# Fitting a nanobody to a Barwin-related endoglucanase

How does a protein grip a surface that offers so few side chains? Our site, on a Barwin-related endoglucanase from Cordycipitaceae, consisted largely of glycine, alanine and cysteine, together with an asparagine, a tryptophan and a tyrosine. None of these offered a charge to pair with, so a nanobody had to contend with an uneven mixture of small residues, polar groups and aromatic rings.

Here is the target: MHFTVFAVFAAAVVHAGHATYFEPNGNAGACGWDISNDVWAVALPPQAWDNGAHCGKGIKIKSNGKTLDGYIADLCAEGCASDQVDLTRGFFQQFSPLSAGKIVVDWSY

And here is the starting nanobody: QLQLVESGGGLVQAGGSMRLSCAASRNTSSWIMGWHRQAPGKQRELVAKILGILIKYADSVKGRFTISRDNTKNTVYLQMNSLKVEDTAVYYCAARDFQTGETYWGQGTQVTVSS

Every structure and binding effect we will discuss was predicted by computation, with nothing measured in the laboratory. Each variant was built on the working design, meaning the best one so far, and compared with it. Residues are numbered sequentially along each chain, without an antibody numbering scheme.

## L51F

Once L51F was introduced in CDR2, the nanobody was predicted to bind more weakly. The mutation exchanged leucine for a larger, flatter aromatic side chain. Neither the starting design nor this variant could be placed reliably on the target, so we had no contacts to explain the loss. Leu51 stayed.

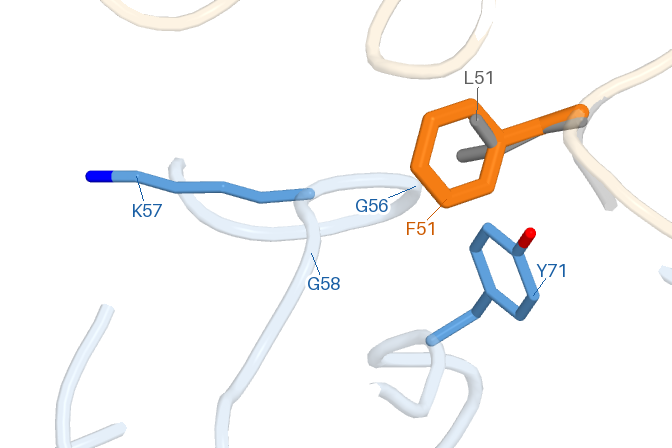
L51F near target Gly56, Lys57, Gly58 and Tyr71, with the old binder laid onto the new pose; close-ups show the old side chain in gray, the new in orange and target residues in blue. Only one of the repeated predictions is pictured each time, with dashes for its possible hydrogen bonds; the discussion ignores those that don't recur across predictions.

## L51I

For predicted binding to the target, L51I was essentially inconsequential. Isoleucine preserved leucine's size and hydrophobicity while moving the branch closer to the backbone, which may be why it was tolerated. The binding geometry remained uncertain, and the mutation was not kept.

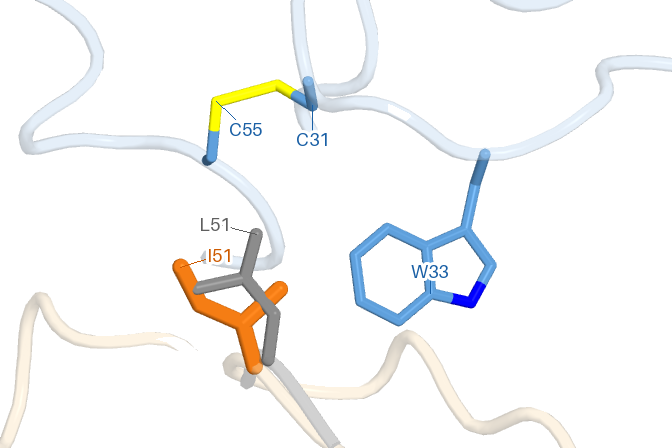
L51I with target Cys31, Trp33 and Cys55.

## S30R

S30R likely disfavored complex formation, according to the calculation. A small serine in CDR1 became a long, positively charged arginine. Without a dependable pose we could not tell whether bulk or charge was responsible, and the working design kept Ser30.

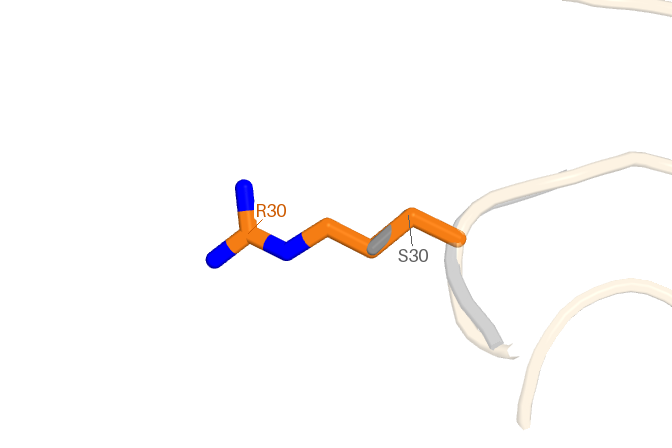
S30R, with the old binder laid onto the new pose and no target residue near enough to draw.

## I50F

With I50F in CDR2, the nanobody became a weaker binder in the prediction. The side chain stayed hydrophobic but needed more room. Again, no trustworthy interface emerged to account for the result, and the starting design remained in place.

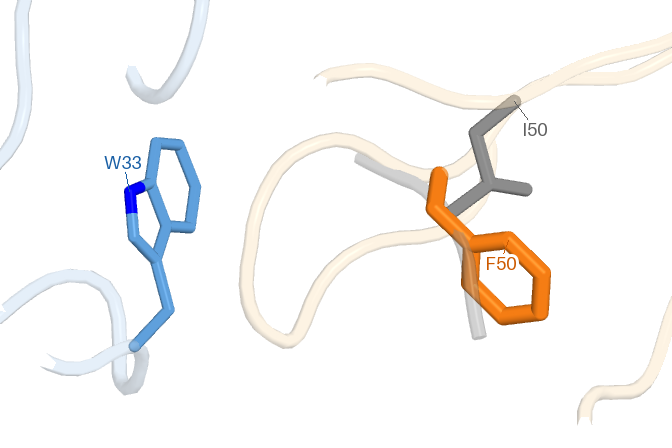
I50F with target Trp33.

## L54Y and F98T

For modelled binding, L54Y and F98T together were harmful. CDR2 gained an aromatic ring, while CDR3 traded one for a small polar side chain. With the pose unresolved and the mutations paired, we could not assign the loss to either. Both were dropped.

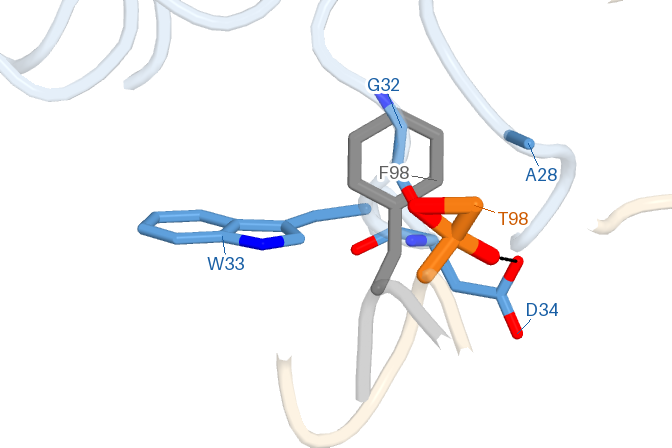
F98T with target Ala28, Gly32, Trp33 and Asp34, the old binder laid onto the new pose.

## I32F

I32F was predicted to disfavor complex formation. This put a rigid ring in place of a branched aliphatic side chain in CDR1. A poorer fit was conceivable, though there were no reliable contacts to show it. Ile32 was retained.

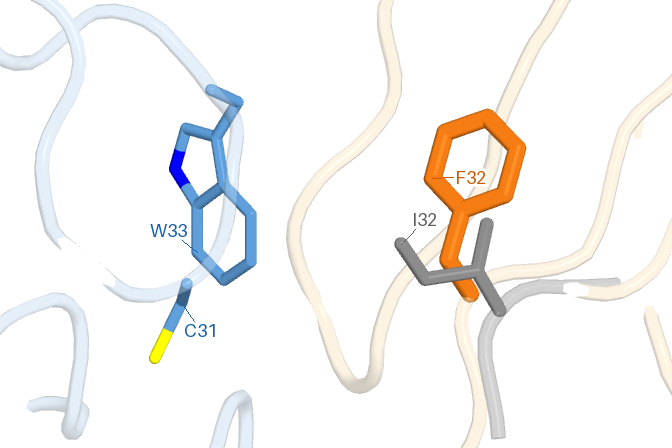
I32F with target Cys31 and Trp33.

## K49F

Once K49F was introduced, the expected binding weakened. CDR2 lost a positive charge and a flexible chain in exchange for a ring. The nanobody's placement was still unsettled, leaving the cause open, and the starting sequence continued as the working design.

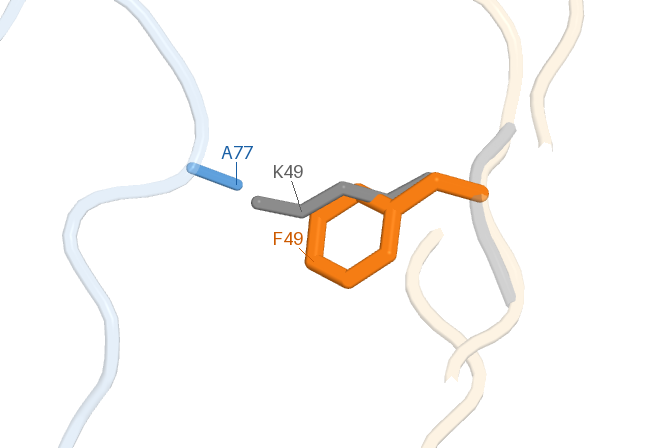
K49F with target Ala77, the old binder laid onto the new pose.

## S29D and I55T

For predicted binding, S29D and I55T together were highly beneficial. The nanobody now took up a well-defined position on the target. Yet its Asp29, in CDR1, had no consistent partner there, and its Thr55, in CDR2, only grazed target Trp33.

Direct contacts therefore explained little. The added charge or the smaller, more polar threonine might have influenced how the loops sat, but this variant did not separate their effects. Both mutations entered the working design.

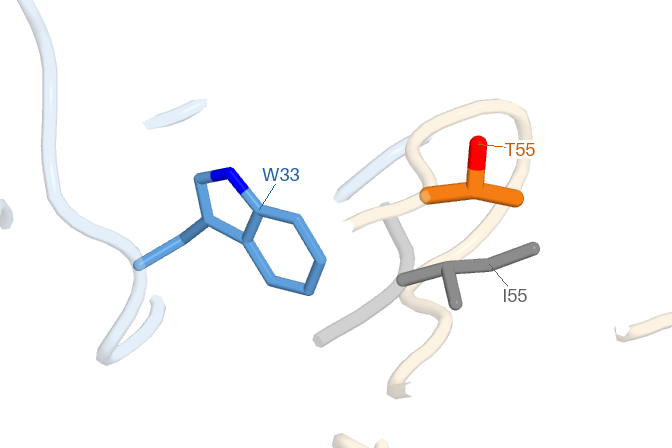
I55T with target Trp33.

## F98V

F98V likely favored complex formation in the model. In CDR3, Phe98 had rested against target Asn51 and Gly52, whereas Val98 lay against target Cys31. One reading is that a compact hydrophobic group fitted among these target loops more easily than a broad ring. The similarly sized threonine had appeared in a losing variant, but it was polar and came with L54Y. Val98 was carried forward.

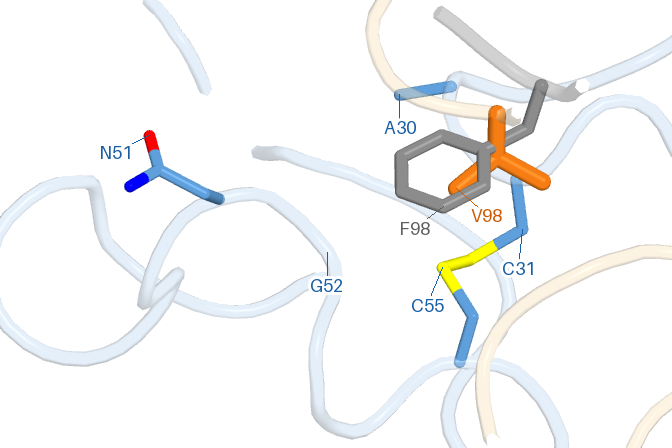
F98V with target Ala30, Cys31, Asn51, Gly52 and Cys55.

## I32N and I53L

Once I32N and I53L were introduced, the nanobody was predicted to be a much weaker binder. In CDR1, Ile32 had nestled against target Gly32 and Trp33, while Asn32 instead formed a hydrogen bond to the backbone of target Cys31. In CDR2, Leu53 preserved the backbone hydrogen bond that Ile53 had made with target Gly56, but the nanobody's Leu51 lost its contact with that glycine.

Notice that gaining a hydrogen bond did not ensure an improvement. An amide must give up water to enter an interface, and its new bond may not have repaid the lost nonpolar contact. I53L could also have contributed, and neither mutation was kept.

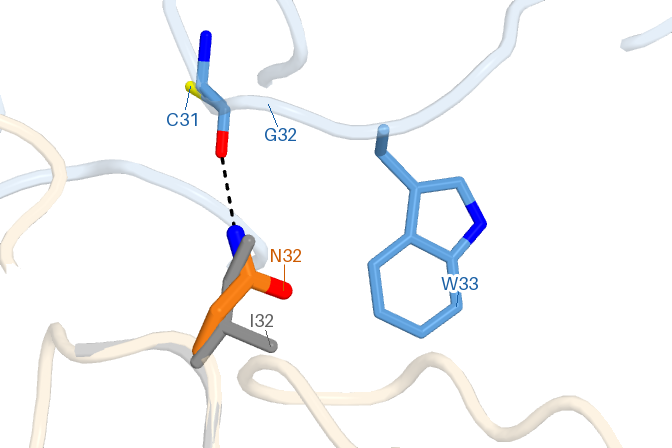
I32N with target Cys31, Gly32 and Trp33.

## K49P

For computed binding, K49P was severely harmful. Lys49 in CDR2 had lain against target Trp33, a pairing that suits lysine because its long hydrocarbon stem can cover part of a ring. With proline, the complex lost its defined arrangement. Proline lacks that reach and also restricts the backbone, so either lost contact or a distorted CDR2 could have been the cause. Lys49 stayed.

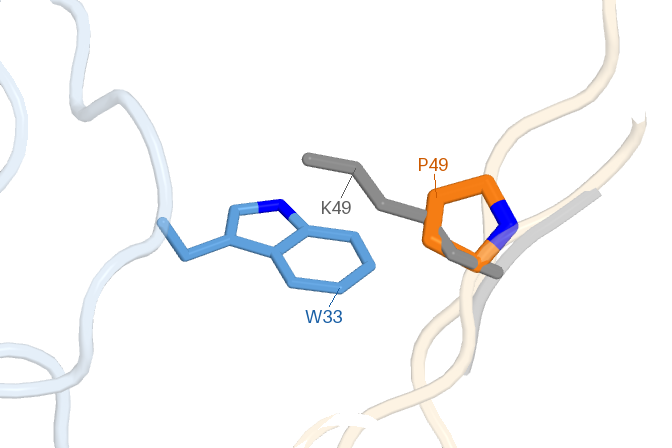
K49P with target Trp33, the variant laid onto the earlier design's pose.

## T55I and Q99G

T55I and Q99G together likely left complex formation about unchanged in the prediction. The nanobody's Ile55 brushed target Trp33 just as Thr55 had. In CDR3, Gln99 had leaned on target Asn51, and Gly99 kept only a faint contact with it.

Restoring Ile55 thus did not erase the earlier gain, which hinted that S29D had mattered, although Q99G could have masked a cost. The working design kept Thr55 and Gln99.

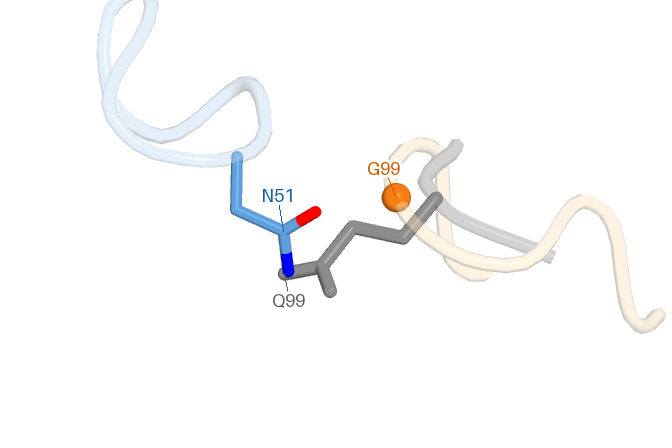
Q99G with target Asn51.

## L51V and T55S

With L51V and T55S in place, predicted binding became far weaker. The nanobody's Leu51 had spanned target Trp33, Cys55 and Gly56, while its Thr55 only skimmed the tryptophan. After both CDR2 side chains were shortened, no reliable pose remained. Valine's shorter reach was the more obvious suspect, but the pair did not isolate it. Both mutations were set aside.

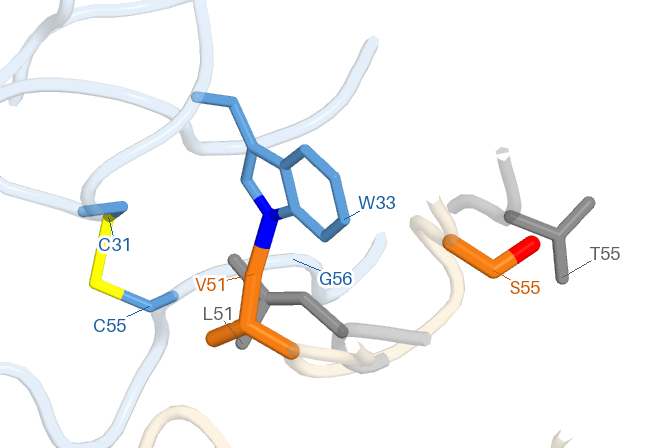
L51V and T55S with target Cys31, Trp33, Cys55 and Gly56.

## L51N

For modelled binding, L51N alone was very harmful. Asparagine is close to leucine in size, but it brought a polar amide to the position that had covered target Trp33, Cys55 and Gly56, and the nanobody could no longer be placed with confidence.

Taken together, the variants at this position suggested a need for a medium-sized hydrophobic group. Isoleucine had been tolerated in the starting design, whereas variants with larger, shorter or polar replacements all fared worse. Leu51 remained.

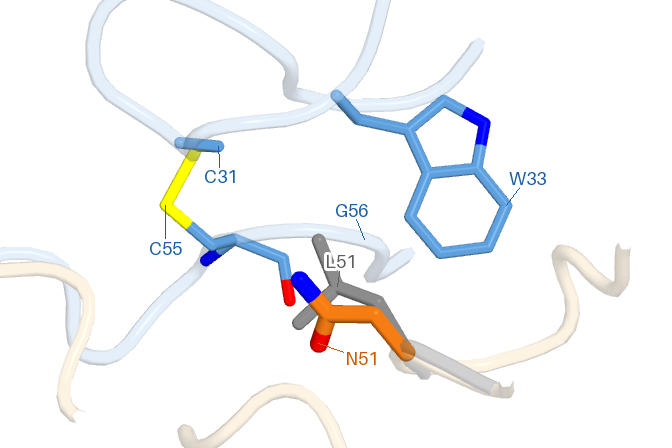
L51N with target Cys31, Trp33, Cys55 and Gly56, the variant laid onto the earlier design's pose.

## S30G

S30G was predicted to favor complex formation. Ser30 in CDR1 had sat against target Ala53, while Gly30 made light contact across target Gly52, Ala53 and Cys55. Meanwhile, the nanobody's Val98 exchanged its contact with target Cys31 for one with Gly52.

Why might removing a side chain help? Glycine takes up little room and allows more backbone conformations, so it may have let CDR1 and CDR3 settle more comfortably against this target loop. That would also fit the earlier loss with arginine. Gly30 joined the working design.

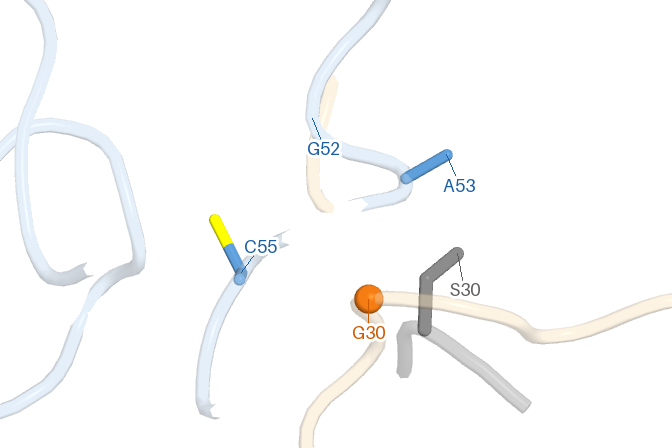
S30G with target Gly52, Ala53 and Cys55.

## I50F in the updated working design

Once I50F was introduced into this background, the nanobody became a far weaker binder in the calculation. Its Ile50 had made only marginal contact with target Trp33, yet Phe50 left the complex without a dependable pose. So small a contact hardly explained the loss. Perhaps the ring disturbed CDR2, where neighboring Lys49 and Leu51 both met that tryptophan. Phenylalanine had now fared worse in both backgrounds, and Ile50 stayed.

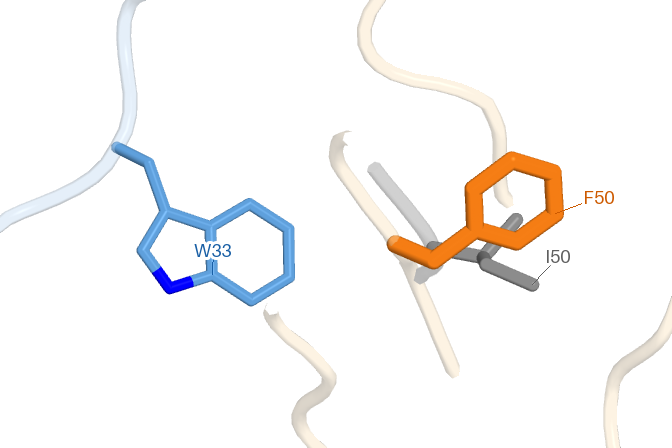
I50F with target Trp33, the variant laid onto the earlier design's pose.

## I32W and K56W

For predicted binding, I32W and K56W together were strongly harmful. Ile32 in CDR1 had fitted against target Gly32 and Trp33, and Lys56 in CDR2 had flanked the same tryptophan. With indole rings at both positions, the binding geometry became uncertain. Crowding around target Trp33 was plausible, although neither mutation could be blamed alone. The working design was unchanged.

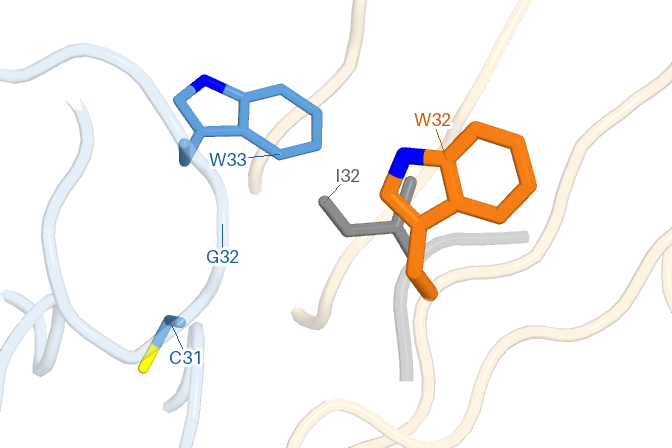
I32W with target Cys31, Gly32 and Trp33.

## G30D and Q99S

G30D and Q99S likely disfavored complex formation, by a wide computed margin. The nanobody's Gly30 had skimmed target Gly52, Ala53 and Cys55, and its Gln99 had met target Asn51. Neither replacement held a steady contact, and the nanobody shifted.

Its Ile53 now reached target Val39 and Trp40, and its Leu54 reached target Ala73. In exchange, Ile32 left target Gly32, Leu51 left target Cys55, and Ile53 lost its backbone hydrogen bond with target Gly56. A charged aspartate may have been hard to accommodate so near the target loop, though Q99S could have shared responsibility. Neither was kept.

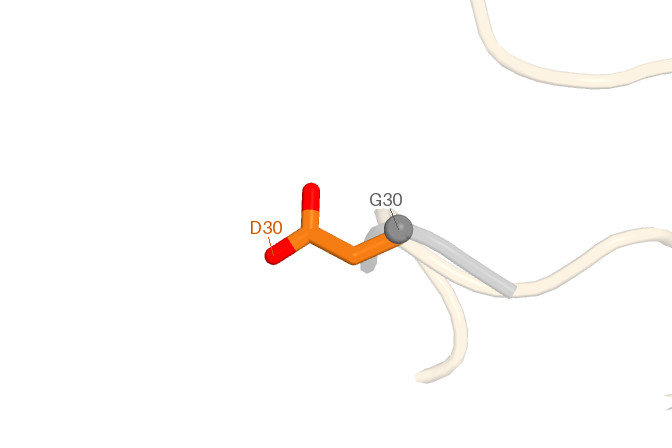
G30D, with the old binder laid onto the new pose and no target residue near enough to draw.

## S29D, S30G, I55T and F98V together

The best design of the series carried S29D, S30G, I55T and F98V. It ranked far above the start in predicted binding, and its interface was modelled with confidence.

Here is its sequence: QLQLVESGGGLVQAGGSMRLSCAASRNTDGWIMGWHRQAPGKQRELVAKILGILTKYADSVKGRFTISRDNTKNTVYLQMNSLKVEDTAVYYCAARDVQTGETYWGQGTQVTVSS

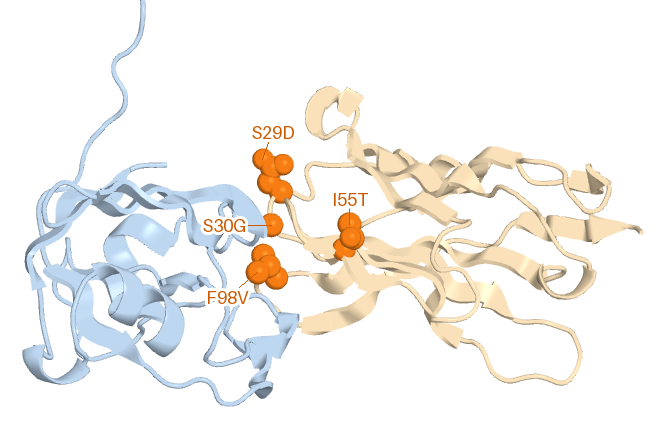
The whole final complex, with the target in pale blue, the binder in pale orange and the side chains that differ from the start as orange spheres.

## What this target asked of a binder

The predictions favored surrounding target Trp33 with aliphatic side chains, supplied by the nanobody's Ile32, Leu51 and Leu54 and by the long chains of Lys49 and Lys56. Position 51 was best served by a hydrophobic group of leucine's size, which also reached target Cys55 and Gly56. The nanobody's Ile53 added a backbone hydrogen bond to target Gly56 and joined Leu54 against target Tyr71.

Beside the target loop from Asn51 to Ala53, the predictions favored compact residues on the binder, with glycine at 30 and valine at 98. Its Gln99 met target Asn51, though that side chain appeared replaceable in one paired variant. Its Asp29 and Thr55 were favored as a pair, despite making little direct contact.

The changes to avoid, on these predictions, were aromatic replacements at binder positions 32, 49, 50 and 51, proline at 49, a polar amide at 51, and bulky or charged residues at 30. Overall, the models favored a close aliphatic fit around the target's tryptophan, with small side chains where the loops of the two proteins met.